Substitutions in a minibinder against a bacterial acetyltransferase

The target is a bacterial acetyltransferase, with the sequence: MKKYLLFALPFFVVGCSEEVKSVDWWGQHLTEAKQKQAECEKSGSDSQNCKNVKQALFIQSQKDAPVPTFD

The starting design is a 90-residue minibinder: SEEEEARRRMLGNFQRLINIIRMELIANGFSEKDVMKALKLAYKKMKNEGMSVKEVLDFLREKAKSGEISEDMFNLFKEATEFYKLLWEQ

Predicted complex (target, then binder):
């Protein structure tokens, strides 16, 4: 491997950061979402994934809630 | 029928959405009376006239332009609707 390949691949430097998944993705992968939320709570992270997963789980809890009345 | 069940599910999810919007509007200092007036109107448009969420937003936009509801209230309603789209968009 060429030495500059590690420096000439800023893609890996970017890839060292966690891939940001959308709120929709987390909502479609609830098992992973629950695991991620536990990691976020343990670490105290405010990453975009932690914000997104929190929103996805909140939305799911609302879908499970009783339908409110507006009559 | 499948169409009636889908409509019932959409209405139920819209009810959940506008309940969230109710709480956010109250937290932003709008009076409960004004909030409930706008939310009941939005609910009736979907329930009785079959409006989509986008059609309800367009209806409320016109009410904000006419001064029947606050423009600030409409803007928060629109922003919350987009923020929670996964609740109602199927």
């Amino acid at each position: 491997m060429k030495k500059y390949l590690l420096f000439a691949l800023p893609f890996f430097v970017v890839g060292c950061s966690e891939e940001v998944k959308s709120v929709d993705w987390w909502g479609q992968h609830l098992t992973e979402a629950k695991q991620k939320q536990a990691e976020c709570e343990k670490s105290g992270s405010d990453s975009q994934n932690c914000k997104n997963v929190k929103q996805a789980l909140f939305i799911q809890s609302q879908k499970d809630a009783p339908v409110p009345t507006f009559d | 029928s499948e169409e009636e069940e889908a409509r019932r599910r959409m209405l139920g999810n819209f009810q959940r959405l506008i309940n969230i919007i109710r709480m956010e509007l109250i937290a932003n200092g709008f009076s409960e009376k004004d909030v409930m007036k706008a939310l009941k109107l939005a609910y009736k448009k979907m329930k009785n006239e079959g409006m989509s969420v986008k059609e309800v937003l367009d209806f409320l936009r016109e009410k904000a332009k006419s001064g029947e509801i606050s423009e600030d209230m409409f803007n928060l309603f629109k922003e919350a609707t987009e923020f929670y789209k996964l609740l109602w968009e199927q």

All structures and changes in binding described here are computed predictions, and none has been measured.

The first variant is I18→L + L39→A + L86→K. In the starting binder, I18 on helix 1 and L39 on helix 2 rest against target F70, while L86 on helix 4 touches target V23 and D24 and hydrogen-bonds through its backbone to target K63. The combination is predicted to be unfavorable for binding. It cannot be placed reliably on the target. Alanine may leave the F70 ring less covered, and lysine puts a charge beside V23, but their effects cannot be separated.

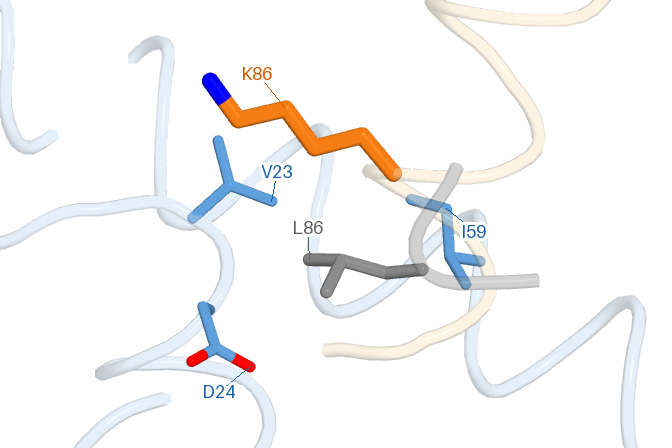
L86→K overlaid on the starting pose, with the old side chain in gray, the new one in orange and target V23, D24 and I59 in blue. Dashes in these pictures mark polar contacts in a single prediction; the text counts only contacts that most of the models share.

I20→L changes a helix 1 residue of the binder that lies against target F58 and Q62. Its predicted effect on binding is negative, and no dependable bound structure emerges. Leucine has the same volume as isoleucine but branches farther from the backbone, which suggests that this site is sensitive to shape.

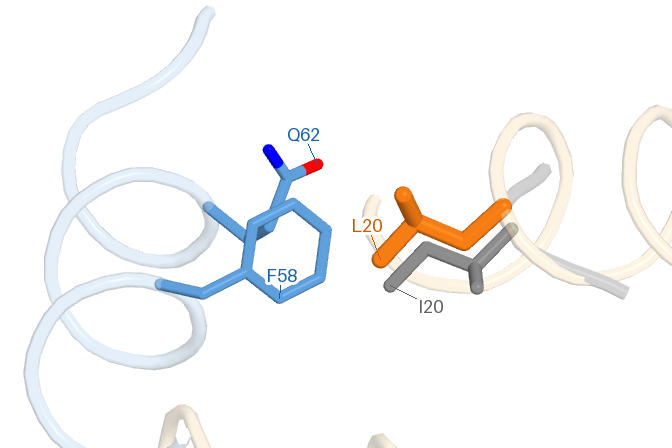
I20→L overlaid on the starting pose, beside target F58 and Q62.

Q15→I + L39→F alters two binder residues that meet target F70. Q15, on helix 1, also lies along target V67 and P68 and hydrogen-bonds to the P68 backbone. This form of the binder is expected to grip the target less tightly, and its placement is uncertain. An isoleucine side chain cannot make glutamine's hydrogen bond, and phenylalanine might crowd F70.

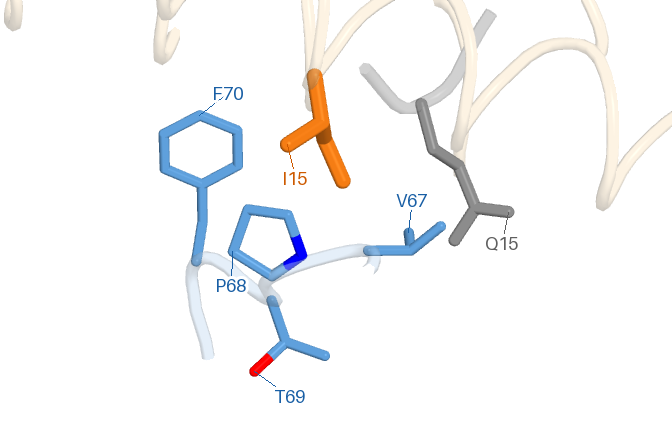
Q15→I with target V67, P68, T69 and F70.

Next comes Q15→F + R16→M + F83→S. Beside Q15, binder R16 hydrogen-bonds to the backbone of target Q62 and A65 and touches K63 and V67. Binder F83, on helix 4, contacts target Q55 and bonds to it through its own backbone. Introduced together, these substitutions compromise the predicted affinity. There is no trustworthy pose to inspect, though removing the polar groups that hold the target's backbone is a plausible cost.

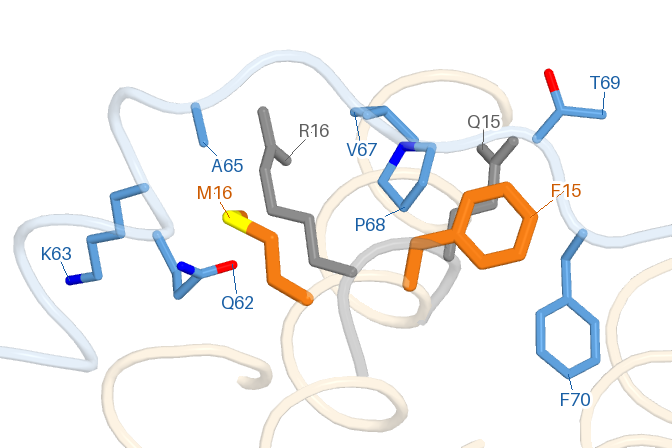
Q15→F and R16→M with target Q62, K63, A65 and V67 through F70.

G12→M + Q15→F + I20→Y enlarges three residues on binder helix 1. G12 only grazes target V67, Q15 holds the target loop around P68, and I20 meets target F58 and Q62. The computed result is unfavorable for binding. The new contacts are unresolved, but so much added bulk could keep the target from settling against the helix.

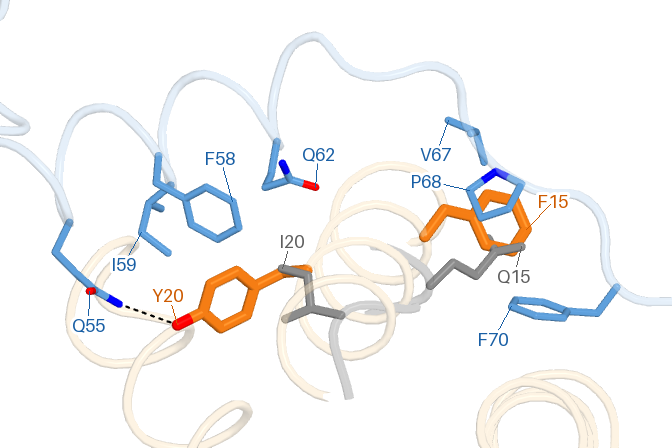
Q15→F and I20→Y among target residues including F58, Q62, P68 and F70.

R16→Y + Y84→V replaces the binder arginine that bonds to the target's backbone and the helix 4 tyrosine that covers target F58 and I59. The modelled effect on binding is negative, with no clear binding arrangement. Losing either arginine's hydrogen-bond donors or the broad ring at position 84 could account for it.

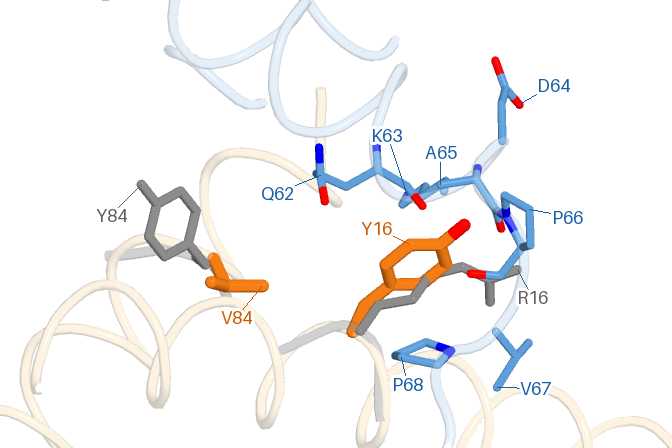
R16→Y and Y84→V overlaid on the starting pose, with target Q62 through P68.

I20→V, again made in the starting design, trims one carbon from the binder side chain facing target F58 and Q62. The valine form is predicted to grip the target more tightly and becomes the current lead. V20 keeps the same partners, so the contacts alone do not explain the gain. Taken with the leucine result, it suggests a snug site that prefers a compact side chain branched close to the backbone.

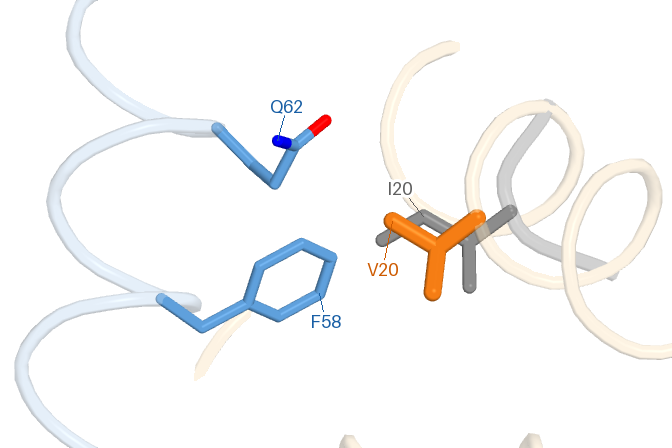
I20→V with target F58 and Q62.

I18→L + F83→K changes the current lead where I18 meets target F70 and F83 meets target Q55. The pair improves the predicted affinity, and both substitutions are carried forward. L18 still touches F70, and K83 keeps the contact and backbone hydrogen bond with Q55, while binder N19 loses touch with F70. Lysine may suit a polar neighbor better than phenylalanine does, or leucine may fit the target's ring better. Neither is tested alone.

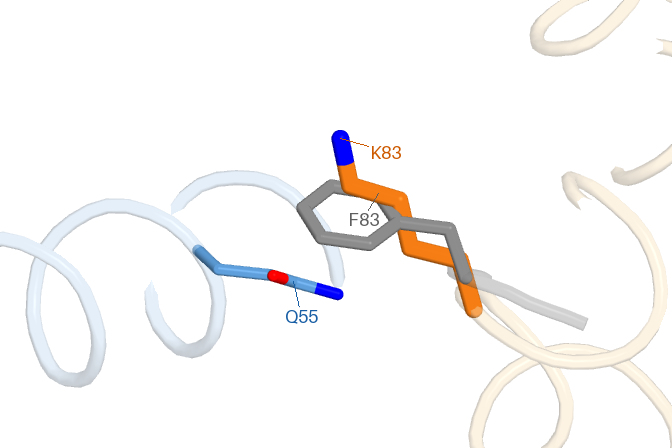
F83→K beside target Q55.

In R16→Y + Y84→R, the binder gives up the arginine bonded to the backbone of target Q62 and A65, and the tyrosine resting on target F58 and I59. The exchange is predicted to be strongly unfavorable for binding and yields no reliable complex. As with R16→Y + Y84→V, two likely anchors go at once, and here a charge is also brought to a hydrophobic patch.

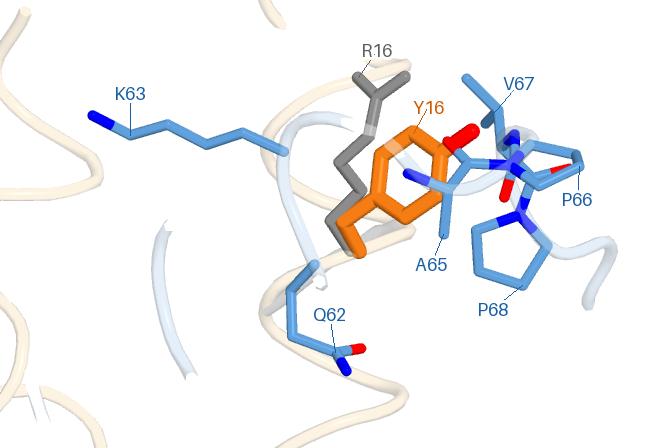
R16→Y overlaid on the current lead's pose, with target Q62, K63 and A65 through P68.

L86→V + L87→M alters the end of binder helix 4. In the current lead, L86 touches target V23, D24 and I59, and L87 touches target I59, Q62 and K63. The expected effect on binding is negative. Both new side chains pack against I59 alone, although the backbone bond from position 86 to K63 survives. Binder R16 gains contact with target V67 but loses its bond to Q62. Thinner coverage of the target's helices is the likely cost.

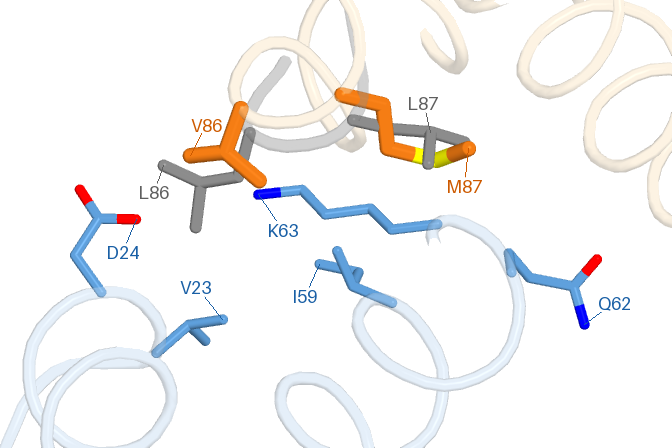
L86→V and L87→M with target V23, D24, I59, Q62 and K63.

Y43→R + L86→I replaces a helix 2 tyrosine that lies against target F70, along with the leucine spanning target V23, D24 and I59. This binder is predicted to hold the target far less tightly. R43 leaves F70 for a salt bridge with target D71, and binder K40 now touches the ring. I86 retains only D24 and loses the backbone bond to target K63. A charge pair at the target's tip apparently cannot make up for these losses.

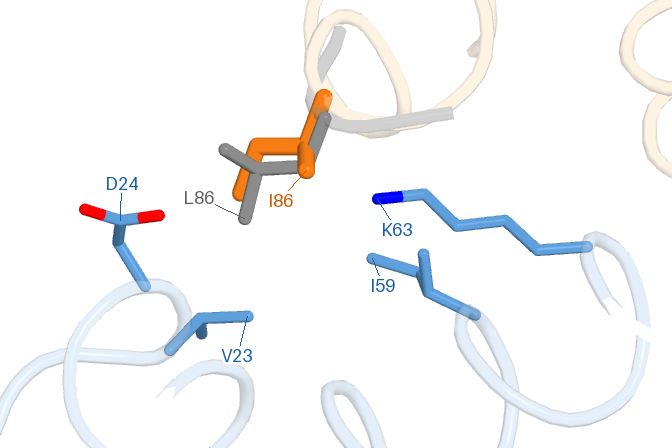
L86→I with target V23, D24, I59 and K63.

Q15→Y + K83→Q changes the binder glutamine that spans target V67, P68 and F70, and the lysine beside target Q55. The computed affinity is improved, making this the current lead. Y15 lies on V67 and P68 without the hydrogen bond or the F70 contact, and Q83 keeps only its backbone bond to Q55. Binder Y43 gains target T69, while binder N19, M36 and L87 lose target P68, F70 and I59, respectively. Aromatic rings often pack well on proline, but with so much lost, the contacts do not readily explain the gain.

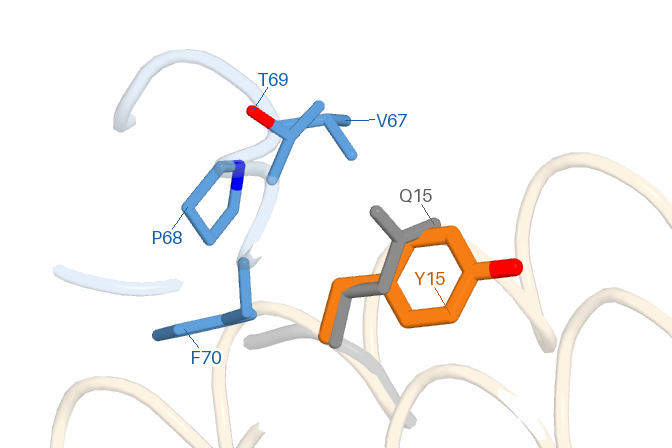
Q15→Y with target V67, P68, T69 and F70.

Y15→A + Y43→L + Y84→W replaces three binder tyrosines: Y15 on target V67 and P68, Y43 on target T69 and F70, and Y84 on target Q55, F58 and I59. The prediction is strongly unfavorable for binding. A15 scarcely reaches the loop, L43 keeps only F70, and W84 retains its partners. Binder N19 and M36 regain loop contacts, while binder K40 loses target D71. Reduced packing at positions 15 and 43 is a plausible cause, though tryptophan may also fit poorly.

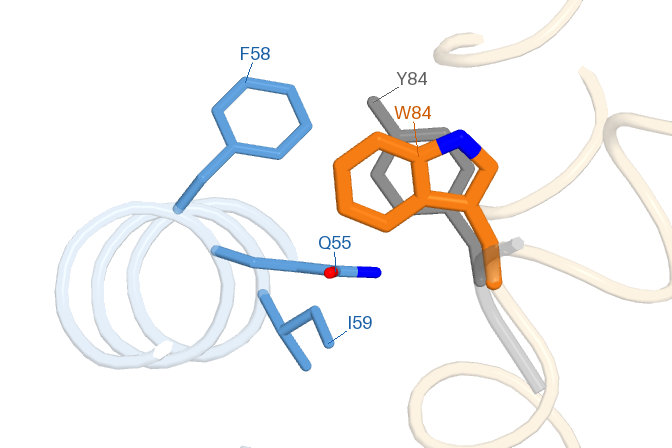
Y84→W with target Q55, F58 and I59.

N19→Q adds a methylene to a binder helix 1 residue that only brushes target Q62, P68 and F70. Its predicted effect on binding is sharply negative, and the binder has no well-defined position on the target. Such faint original contacts do not explain so large a loss. Perhaps the longer side chain pushes its amide into the interface without reaching a hydrogen-bond partner.

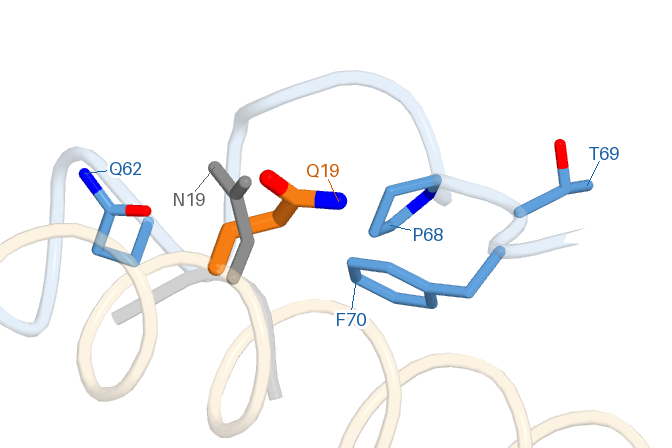
N19→Q overlaid on the current lead's pose, with target Q62, P68, T69 and F70.

G12→I + Y15→Q + N19→R runs along one face of binder helix 1, where G12 hardly reaches target V67, Y15 covers V67 and P68, and N19 sits near target Q62, P68 and F70. This form is modelled to grip more tightly and becomes the current lead. I12 packs against V67, and Q15 recovers F70 and its bond to the P68 backbone. R19 lies on P68 and hydrogen-bonds to the Q62 side chain and the backbone of target Q62 and P66. Binder R16 gives up its bonds to target Q62 and A65, binder Y43 leaves target T69, and binder L87 regains target I59. Arginine may reach acceptors that glutamine cannot, but the gain belongs to the substitutions jointly.

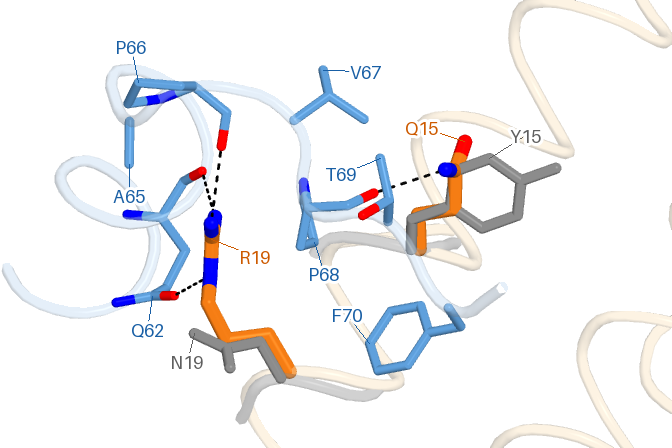
Y15→Q and N19→R with target Q62 and A65 through F70.

I12→M + K44→L + Y84→S involves three binder helices. I12 touches target V67, K44 on helix 2 skims target D71, and Y84 covers target Q55, F58 and I59. Together the substitutions severely compromise the predicted affinity. M12 keeps V67, L44 makes no lasting contact, and S84 reaches only I59. Binder Q83 loses its bond to Q55, R19 its bond to the target Q62 backbone, and L86 its contact with target V23. New bonds, such as binder E24 to Q55, seem not to compensate. The missing ring is the likeliest cause.

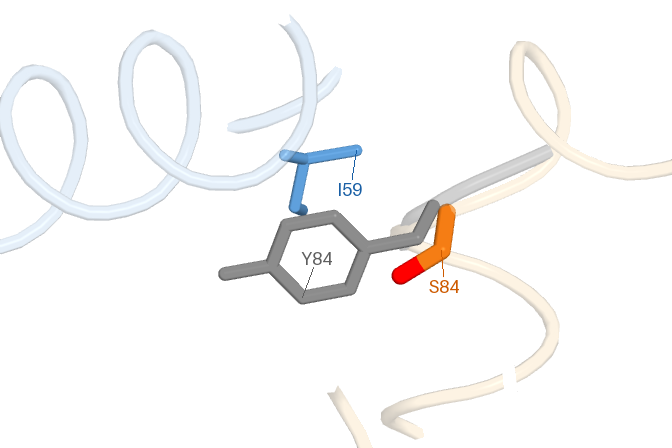
Y84→S beside target I59, with the earlier binder overlaid on the variant's pose.

R16→E + M36→L changes binder R16, which now touches target K63 and bonds to its backbone, and M36 on helix 2, which borders target F70. The pair is computed to be highly unfavorable for binding, leaving no credible pose. Glutamate cannot donate a hydrogen bond to a backbone carbonyl, so the charge reversal is the stronger suspect, although leucine may contribute.

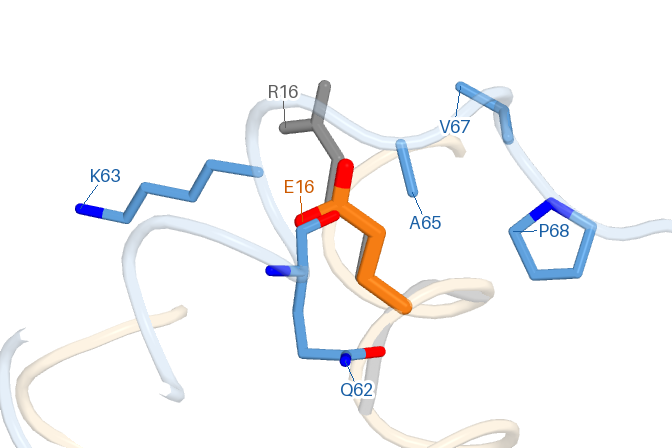
R16→E overlaid on the current lead's pose, with target Q62, K63, A65, V67 and P68.

R19→F + V20→N + Y43→I replaces the binder arginine bonded to target Q62 and P66, the valine on target F58 and Q62, and the tyrosine on target F70. The predicted effect on binding is strongly negative. The complex is too uncertain to interpret, but phenylalanine cannot supply arginine's hydrogen bonds, asparagine is probably too polar for F58, and isoleucine offers F70 no aromatic partner.

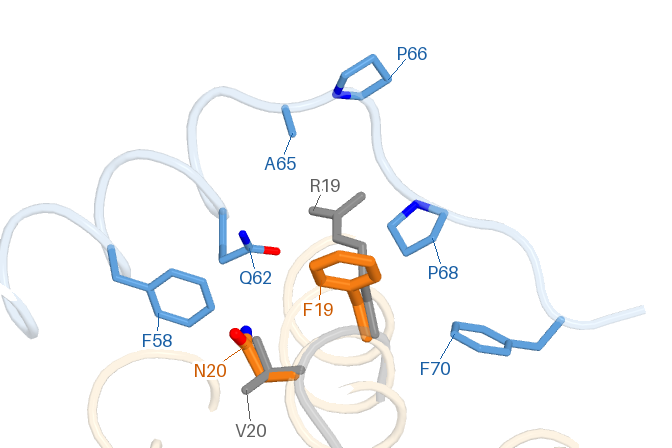
R19→F and V20→N overlaid on the current lead's pose, with target residues including F58, Q62, P66 and P68.

Q15→A + R16→E alters the binder side chains that bond to the backbone of target P68 and K63, respectively. This form is expected to grip the target much less tightly, and how it would sit is unclear. Neither new side chain can donate a hydrogen bond. Since Q15→Y appears in an improved variant without that bond, lost packing at position 15 or the negative charge at 16 may matter more.

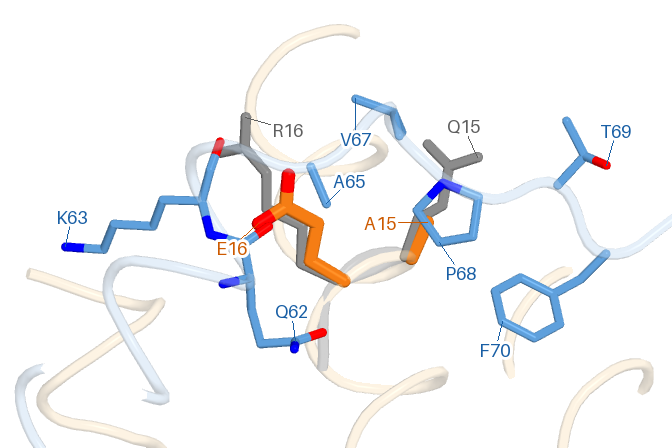
Q15→A and R16→E overlaid on the current lead's pose, with target Q62, K63, A65 and V67 through F70.

The best design overall differs from the start by G12→I + I18→L + N19→R + I20→V + F83→Q. It is predicted to bind far better, with a confidently modelled interface. Its sequence is: SEEEEARRRMLINFQRLLRVIRMELIANGFSEKDVMKALKLAYKKMKNEGMSVKEVLDFLREKAKSGEISEDMFNLFKEATEQYKLLWEQ

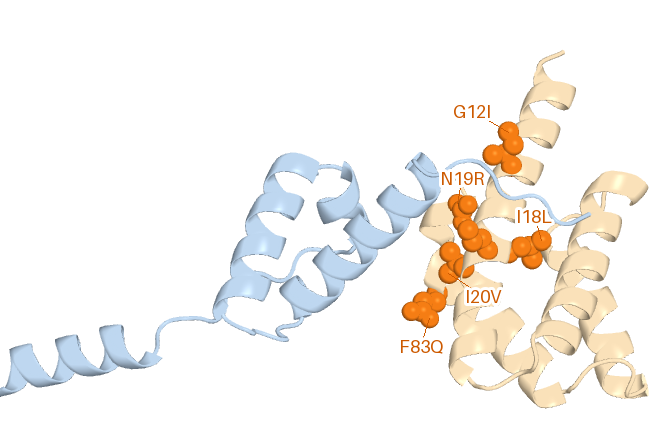
The whole final complex, with the target in pale blue, the binder in pale orange and the side chains that differ from the start as orange spheres.

The predictions favor a binder that holds both the target's helix from Q55 to K63 and the loop that follows it. On the loop, they favor surrounding target F70 with hydrophobic and aromatic side chains, here binder L18, M36, L39 and Y43, with binder I12 against target V67. Binder position 15 suits a side chain that can lie along V67 and P68, and both glutamine and tyrosine appear in improved variants. The target's backbone from Q62 to P66 calls for long hydrogen-bond donors, supplied by binder R16 and R19.

Against target F58 and I59, the predictions favor a compact valine at binder position 20 and tyrosine at 84. Leucines at 86 and 87 extend the packing to target V23, D24 and K63. Binder position 83 bonds to target Q55 through its backbone and accepts a polar side chain.

The clearest things to avoid in the binder are leucine at 20 and glutamine at 19, each tested alone. The predictions also disfavor every variant that replaces R16, L39, Y43, Y84, L86 or L87, or shrinks position 15 to alanine, although that evidence comes from combined substitutions and does not fix the cost of any one.